A glutamate on one helix of the target, a PhoU domain-containing protein from Sphingomonadales, was cradled by the backbone of an antibody loop. The antibody was an Fv fragment, numbered here sequentially along each chain. All structures and outcomes below were computed, and none came from an assay.

Target sequence: MTKRIDETSASLCAAVADEIRHARDLIEGLATQLVSDERFVTDYLDALQAFDLIIQHMDESADLLGRVADGHDIAGALARIRLNVMQHRLNNALAGE

Starting antibody: VH: EVQLVESGGGLVKPGGSLRLSCAASGFTFSTHIMSWVRQTPEKRLEWVATILPKGEETYFPDSVQGRFTISRDNAKNSLYLQMNSLRAEDTAVYYCARAFVILGRDPSKSWGQGTTVTVSS VL: DIVMTQTPLSLSVTPGQPASISCKSSQSLDSEFGVLALNWYLQKPGQSPQLLIYLGEVRASGVPDRFSGSGSGTDFTLKISRVEAEDVGVYYCLQNSKLSLTFGGGTKVEIK

Computed backbone of the complex, before any changes:
């Protein structure tokens, strides 16, 4: 068994984290355009705050993959997630439930 | 780093006026909904005004409607509160605030340090 | 206007023990998009309020994992799993589901 397979997996995790950040940037760009439309803000304030929740999920997912790519242990990497619901779902997934 | 710095507070007589300022830095001020919030001597937090990112839409509670005006200068990253016809019950610490989390920015510095307004004869 | 009722008014906690603070809104804060437009703030003695939790459940940067927010509809809770001396101060909830903001009346947390 070679360490190159593990290094390839770490590189893939880092690359996927970057792709998530790219998609997050596109969504942030859309939200920025919408927030400049004050009628949209007045009528759809809850929708604008939903963009923030989506961005938080994306940022936490990318940061998690980055921590794994940097060699952090899985338990430690998961413990640093700030979204409690996401953290619990991921802990359950790893437990096989 | 995000900073919000209020200024312009002071002692004023009932019926007087003051203009508060807030200097913002470390974030894209022009895309943020901004608010003024005050803390009374009894430590209650009260909303005072909200202004949308372009500064065209503003919102106020009944207690200050018609007496206070909120404005912003996005080129100077500055927020303002013009307070007229001041009353004793307007005595408070006034905070410049980012009360709405939009665009996933670091929200940890949501409030300034405050500026004190005292209305007394 | 949405009225925010916060309980208890004060709370004395032995260090290392859990604490729970409740905030109740006069109307539902539920959203079609699953957003919980409720923030929690801590004002430590001599300081301005600082954000702990936003969107009902998201910890702000630098906030320890012993703080958690939960709730739905009209009932919201801030929990501190193990209270430490640095957690002393007044806690406030804020609803920001509307551009007209409203705050809870505050909960003073102290040790012992």
């Amino acid at each position: 068994m070679t360490k190159r397979i593990d290094e390839t997996s770490a590189s893939l995790c880092a690359a996927v984290a970057d792709e998530i950040r790219h998609a997050r940037d596109l969504i942030e760009g859309l939200a920025t355009q919408l927030v400049s439309d004050e009628r949209f803000v007045t009528d759809y304030l809850d929708a604008l705050q939903a963009f923030d929740l989506i961005i938080q999920h994306m940022d936490e997912s990318a940061d998690l993959l980055g921590r794994v790519a940097d060699g952090h242990d899985i338990a430690g990497a998961l413990a640093r997630i700030r979204l409690n619901v996401m953290q619990h779902r991921l802990n359950n997934a790893l437990a096989g439930e | 780093e995000v900073q919000l710095v209020e200024s312009g507070g002071g002692l004023v007589k009932p019926g007087g006026s003051l203009r508060l300022s807030c200097a913002a830095s470390g974030f894209t001020f022009s895309t943020h909904i901004m608010s003024w919030v005050r803390q009374t001597p009894e430590k209650r937090l009260e909303w005072v005004a909200t202004i949308l990112p372009k500064g065209e839409e503003t919102y106020f509670p009944d207690s200050v409607q018609g007496r206070f005006t909120i404005s912003r200068d996005n080129a100077k990253n500055s927020l303002y509160l013009q307070m007229n016809s001041l009353r004793a019950e307007d005595t408070a610490v006034y905070y410049c605030a980012r009360a709405f989390v939009i665009l996933g920015r670091d929200p940890s510095k949501s409030w300034g340090q405050g500026t004190t307004v005292t209305v007394s004869s | 206007d949405i009225v925010m009722t916060q309980t208890p008014l004060s709370l004395s906690v032995t260090p290392g023990q859990p604490a729970s603070i409740s905030c109740k809104s006069s109307q539902s804060l539920d959203s079609e998009f699953g957003v919980l437009a409720l923030n929690w703030y801590l004002q430590k003695p001599g300081q301005s309020p600082q954000l702990l939790i936003y969107l009902g459940e998201v910890r702000a940067s630098g906030v320890p994992d012993r703080f958690s927010g939960s709730g739905s509809g009209t009932d919201f809770t801030l929990k501190i799993s193990r209270v430490e001396a640095e957690d002393v101060g007044v806690y406030y909830c804020l609803q920001n589901s509307k551009l007209s903001l409203t705050f809870g009346g505050g909960t003073k947390v102290e040790i012992k």

That glutamate, Glu38, faced heavy-chain CDR-H2. CDR-H3 reached target Ala31, Thr32, Leu45 and Asp52, while the light chain covered Asp46 to Gln56, along with Leu83 and Asn84. Each design was built on and compared with the best so far, called the reference.

Light-chain Glu32→Asp with Phe33→Met was predicted to be harmless. Position 32 had no steady contact either way. Methionine kept target Ala50 but lost the ring's packing on Asp46 and Ala47, suggesting that this broader coverage was dispensable.

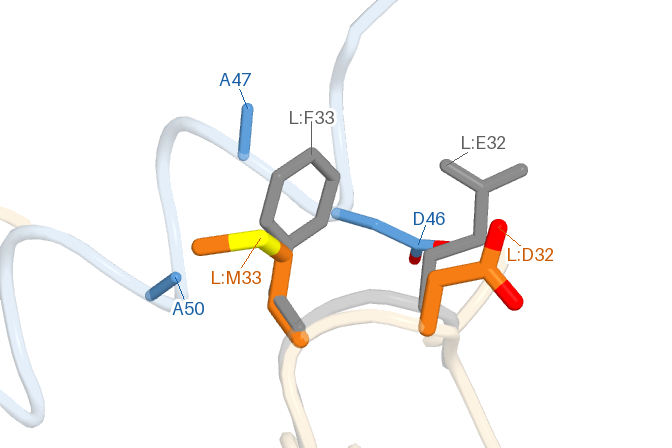
Light-chain Glu32→Asp and Phe33→Met near target Asp46, Ala47 and Ala50, with old side chains gray, new ones orange and target residues blue. Each close-up shows one of several predicted models, with close polar atoms joined by dashes; a bond that most other predictions lack is treated as absent in the text.

Heavy-chain Val101→Asn with Leu103→Phe was expected to enhance affinity and became the reference. Valine had only grazed target Asp52, whereas the backbone of Asn101 hydrogen-bonded to Gln49. Phenylalanine lost leucine's backbone bond to Asp52 but extended its packing from Ala31 and Thr32 to Val35, a small nonpolar patch suited to a ring. Either change could have been responsible.

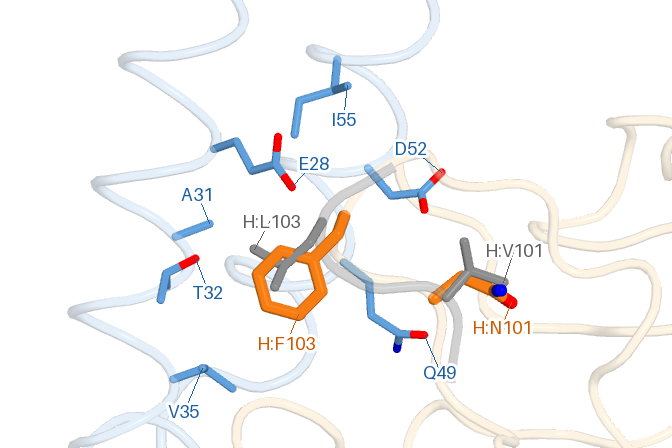
Heavy-chain Val101→Asn and Leu103→Phe near target Ala31, Thr32, Val35, Gln49 and Asp52.

Reversing a charge with heavy-chain Glu56→Lys was predicted to be harmless. It removed a like charge beside target Glu38 and kept the backbone hydrogen bond, so that repulsion had apparently cost little.

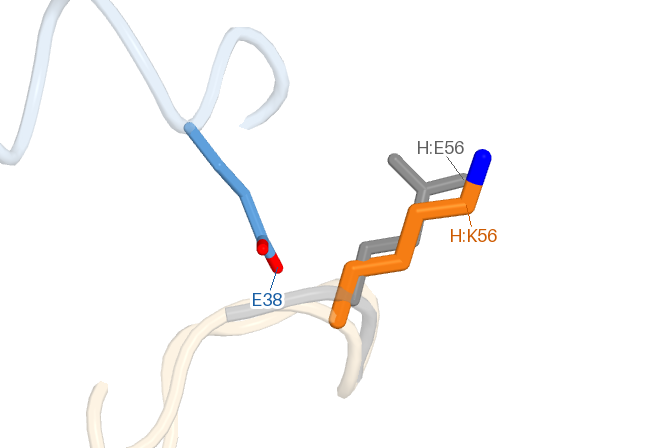
Heavy-chain Glu56→Lys beside target Glu38.

Heavy-chain Asn101→Arg was predicted to be helpful and was carried forward. The backbone bond to target Gln49 disappeared and arginine only brushed Asp52, while light-chain Leu55 regained packing on target Leu53. A positive charge may have suited this acidic surface, but the contacts did not clearly explain the gain.

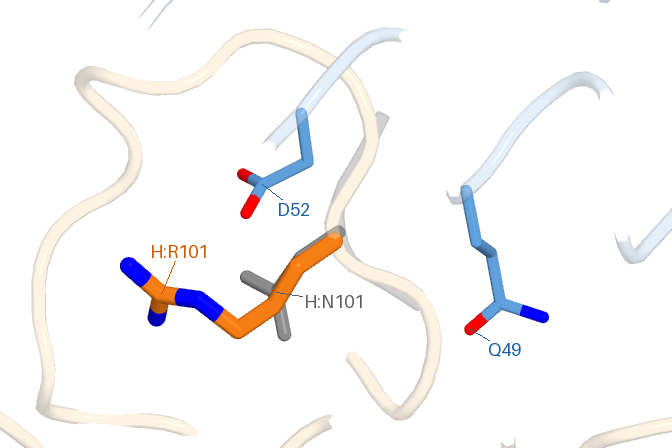
Heavy-chain Asn101→Arg near target Gln49 and Asp52.

Light-chain Val35→Tyr with Leu55→Ile left predicted affinity about the same. Tyrosine traded valine's contact with target Ala50 for a hydrogen bond to Gln49 and packing on Gln49 and Asp52. Isoleucine covered Leu53 as leucine had. The extra contacts brought no evident advantage.

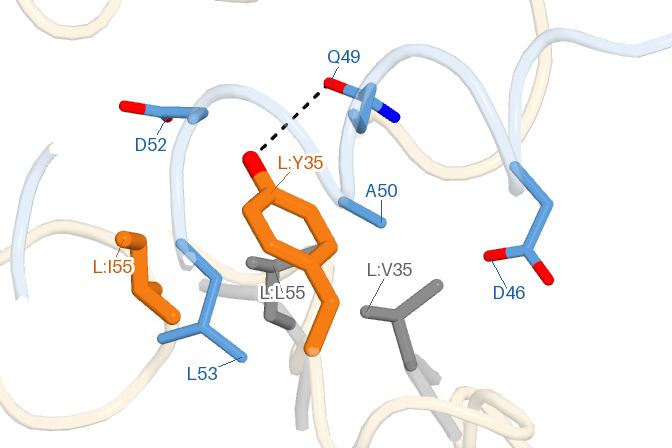
Light-chain Val35→Tyr and Leu55→Ile near target Gln49, Ala50, Asp52 and Leu53.

Light-chain Arg59→Tyr with Ser97→Leu was expected to reduce affinity. Arginine had lightly touched target Asn84, and the tyrosine's backbone now bonded to Arg82. Leucine, like serine, grazed Leu45, and also brushed Asp46. These contacts offered no clear cause, though a positive charge had been lost against an acidic target.

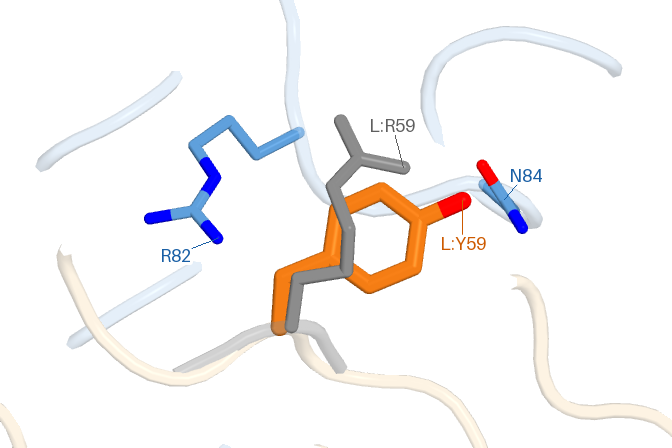
Light-chain Arg59→Tyr near target Arg82 and Asn84, with the old binder laid onto the new pose.

Heavy-chain Glu57→Arg was predicted to be harmless. Both residues lay against target Glu38, and arginine added a salt bridge. Exposed ion pairs often barely repay the cost of shedding water, which may have applied here.

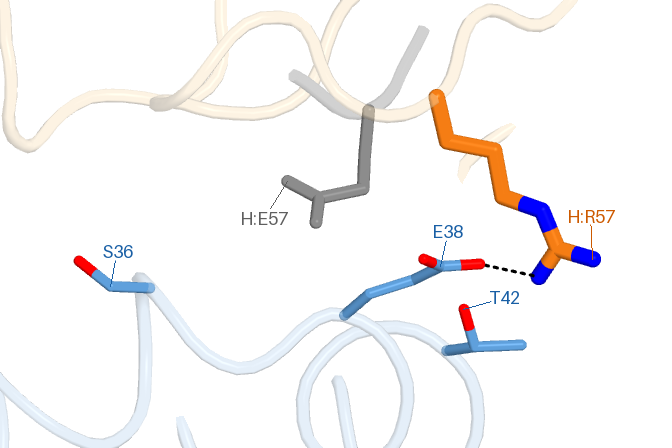
Heavy-chain Glu57→Arg beside target Glu38.

Pairing heavy-chain Leu52→Ile with light-chain Arg59→Asp was predicted to be harmful. Isoleucine, which branches closer to the backbone, kept target Glu38 but lost Val41. Aspartate made no steady contact, and light-chain Glu57 came off target Val85. Lost packing and the charge reversal were both plausible causes.

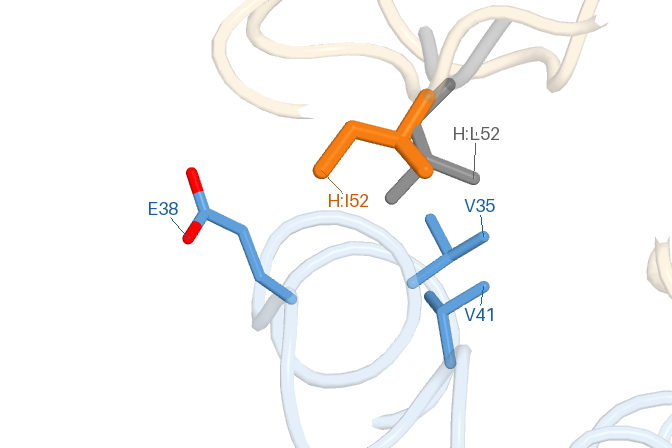
Heavy-chain Leu52→Ile near target Glu38 and Val41.

Heavy-chain Phe103→Pro with light-chain Lys98→Arg made little difference to expected affinity. Proline kept target Ala31 and Val35 and added Thr32, while position 98 still only skimmed Leu45. Heavy-chain Asp106 gained a salt bridge to target Arg82. In this setting, an aromatic ring at 103 seemed unnecessary.

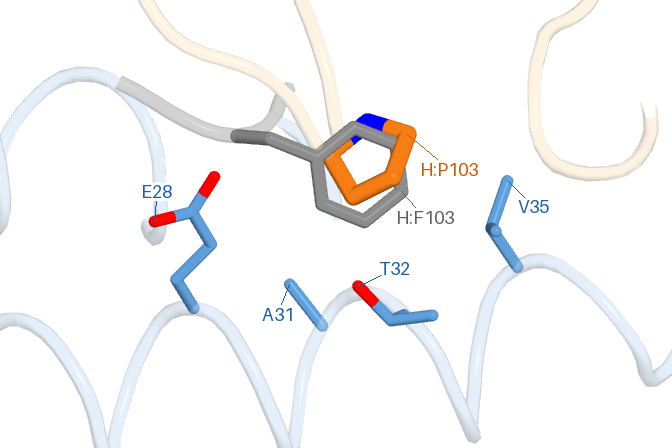
Heavy-chain Phe103→Pro near target Ala31, Thr32 and Val35, with the old binder laid onto the new pose.

Heavy-chain Arg101→Ile with Phe103→Leu was predicted to be harmful. Isoleucine grazed target Asp52 much as arginine had, and leucine kept Ala31 but exchanged Val35 for Glu28 and Thr32. Since arginine had helped on its own, its removal was a likely contributor, though the leucine could have shared the blame.

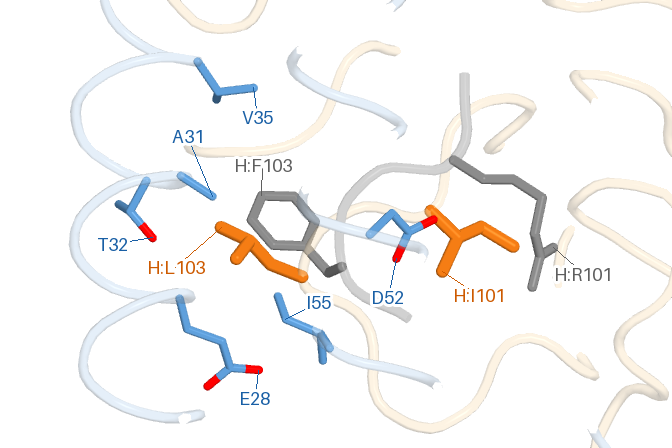
Heavy-chain Arg101→Ile and Phe103→Leu near target Glu28, Ala31, Thr32, Val35 and Asp52.

Heavy-chain Tyr59→Leu was predicted to be harmless. Tyrosine had only a marginal contact with target Thr42 in the reference and leucine had no steady one, so there was probably little to lose.

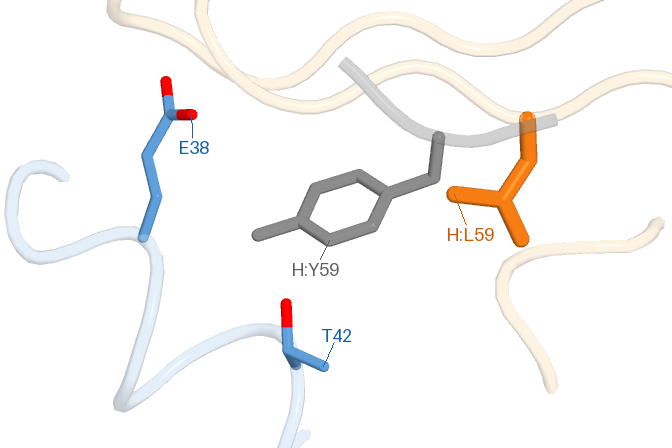
Heavy-chain Tyr59→Leu near target Glu38 and Thr42.

Light-chain Ala37→Tyr was expected to reduce affinity sharply. Alanine had scarcely reached target Gln49. Tyrosine pressed against Gln49 and Asp46 and hydrogen-bonded to the latter's side chain and backbone. Meanwhile, light-chain Ser31 lost its bond to Asp46, and light-chain Glu57 its packing on Val85. The bulky ring may have pushed the surrounding interface out of place.

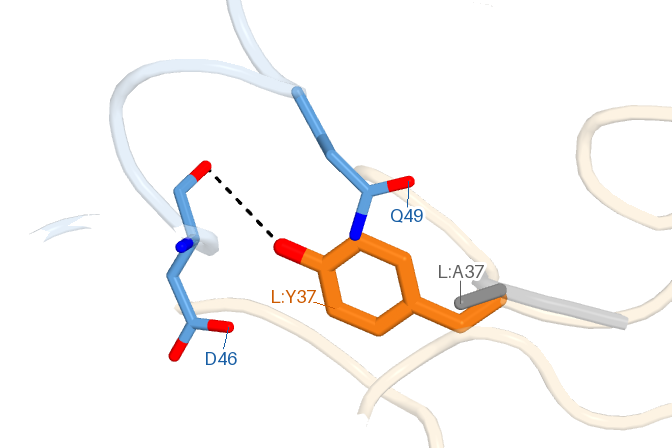
Light-chain Ala37→Tyr near target Asp46 and Gln49, with the old binder laid onto the new pose.

Heavy-chain Ile102→Leu with light-chain Gly34→Asn was predicted to be helpful and became the reference. Position 102 gave up packing on target Val35 and Leu48 for a backbone bond to Asp52, while asparagine brushed Leu53 where glycine had made no steady contact. Heavy-chain Arg101 now hydrogen-bonded to target Thr32, lay on Val35 and bonded to Asp52 through its backbone. A reseated CDR-H3 may explain the gain, but neither change was tested alone.

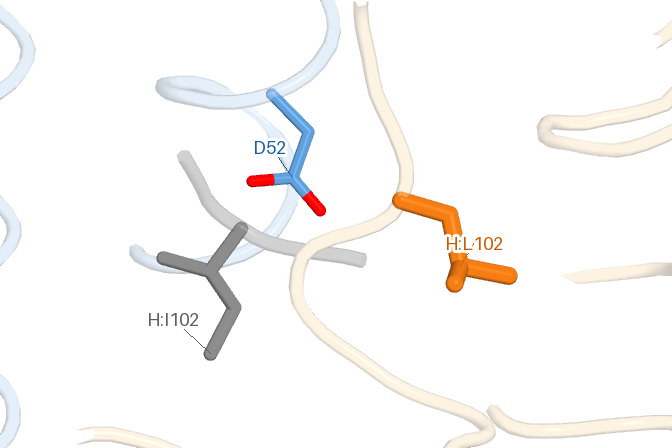
Heavy-chain Ile102→Leu near target Asp52, with the old binder laid onto the new pose.

Heavy-chain Thr31→Asp with light-chain Leu55→Arg was expected to reduce affinity. Aspartate loosened threonine's packing on target Thr32. Arginine stayed on Leu53, turned the contact with Asp52 into a salt bridge and bonded to Gln56. However, heavy-chain Arg101 lost its hold on Thr32, Val35 and Asp52, which perhaps outweighed those additions.

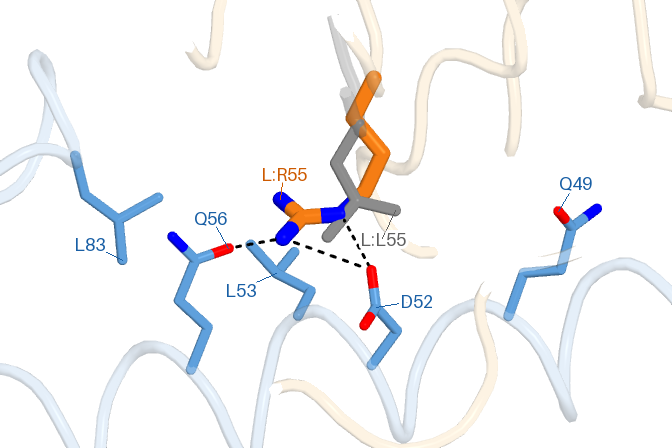
Light-chain Leu55→Arg near target Asp52, Leu53 and Gln56.

Heavy-chain Phe103→Asp with light-chain Val58→Ile was predicted to be harmful. The ring had rested on target Glu28, Asp52 and Ile55, and aspartate replaced that packing with a like charge near Glu28. Heavy-chain Arg101 also left Thr32 and Val35. Isoleucine kept target Gln56 and Leu83 but lost Arg82, so both changes may have contributed.

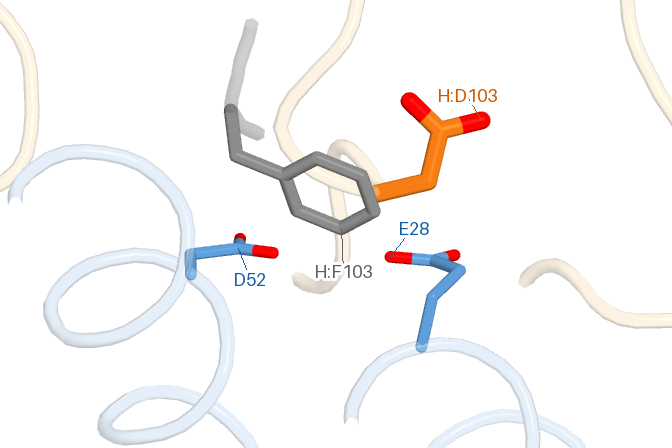
Heavy-chain Phe103→Asp near target Glu28 and Asp52, with the old binder laid onto the new pose.

With heavy-chain Glu56→Gly, expected affinity was essentially unchanged. A backbone bond to target Glu38 replaced the like-charge contact. As with lysine, the side chain here appeared to matter little.

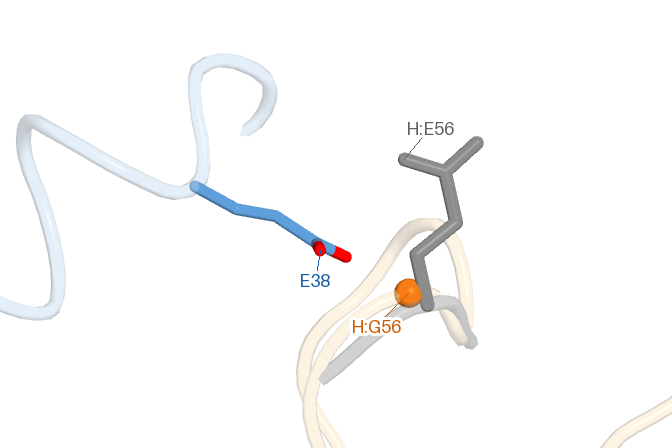
Heavy-chain Glu56→Gly beside target Glu38.

Heavy-chain Gly55→Asn was predicted to be harmless. Glycine's backbone bond to target Glu38 vanished, as did heavy-chain Lys54's bonds to Ser36 and Glu38. New packing by heavy-chain Ile33 on target Val35 and heavy-chain Arg101 on Thr32 may have compensated.

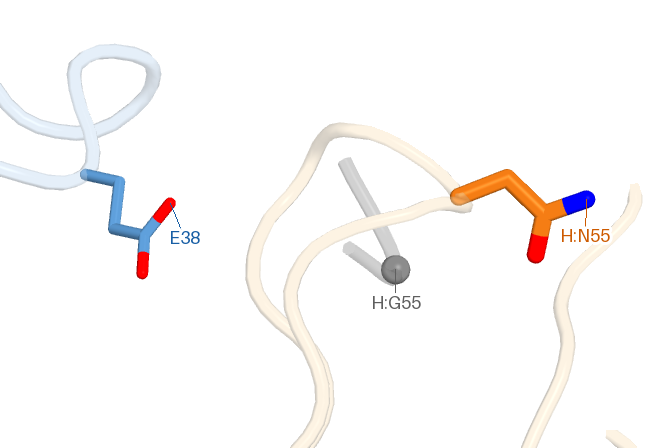
Heavy-chain Gly55→Asn beside target Glu38.

Light-chain Val58→Leu was expected to reduce affinity. Leucine kept target Gln56 and Leu83 but exchanged Arg82 for Leu53, and light-chain Glu57 lost its bond to the backbone of Val85. Isoleucine had also lost Arg82, suggesting that the smaller valine fitted better against this target loop.

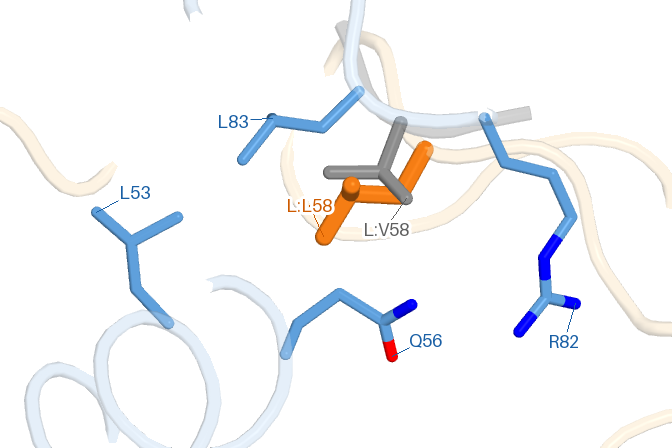
Light-chain Val58→Leu near target Leu53, Gln56, Arg82 and Leu83.

The best design carried heavy-chain Val101→Arg, Ile102→Leu and Leu103→Phe, plus light-chain Gly34→Asn. It was predicted to bind far better than the starting antibody, with a confidently modelled interface.

Final antibody: VH: EVQLVESGGGLVKPGGSLRLSCAASGFTFSTHIMSWVRQTPEKRLEWVATILPKGEETYFPDSVQGRFTISRDNAKNSLYLQMNSLRAEDTAVYYCARAFRLFGRDPSKSWGQGTTVTVSS VL: DIVMTQTPLSLSVTPGQPASISCKSSQSLDSEFNVLALNWYLQKPGQSPQLLIYLGEVRASGVPDRFSGSGSGTDFTLKISRVEAEDVGVYYCLQNSKLSLTFGGGTKVEIK

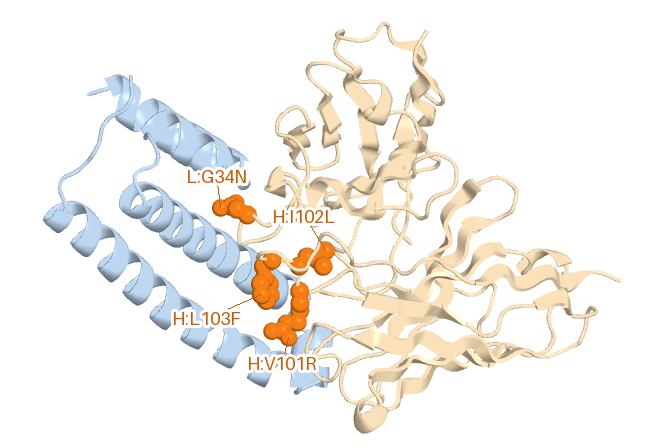
The final complex, with the target pale blue, the binder pale orange and side chains that differ from the start as orange spheres.

Against this target, the predictions favored attention to CDR-H3. Heavy-chain 101 did best as arginine, reaching target Thr32 and Val35, with the backbones of 101 and 102 bonded to Asp52. Leucine at 102 accompanied that arrangement. Heavy-chain 103 suited a nonpolar ring, finally phenylalanine against target Glu28, Asp52 and Ile55.

Around this core, the predictions favored a small residue at light-chain 37 and valine at light-chain 58, against target Gln56, Arg82 and Leu83. On weaker evidence from paired changes, they also favored keeping light-chain Arg59 and Leu55 and heavy-chain Leu52 and Thr31. Heavy-chain 55, 56, 57 and 59 tolerated substitution, and improving the charge match with target Glu38 earned nothing. The things to avoid were bulk at light-chain 37 or 58, probably new acidic side chains facing this acidic target, and new contacts gained at the expense of the CDR-H3 fit.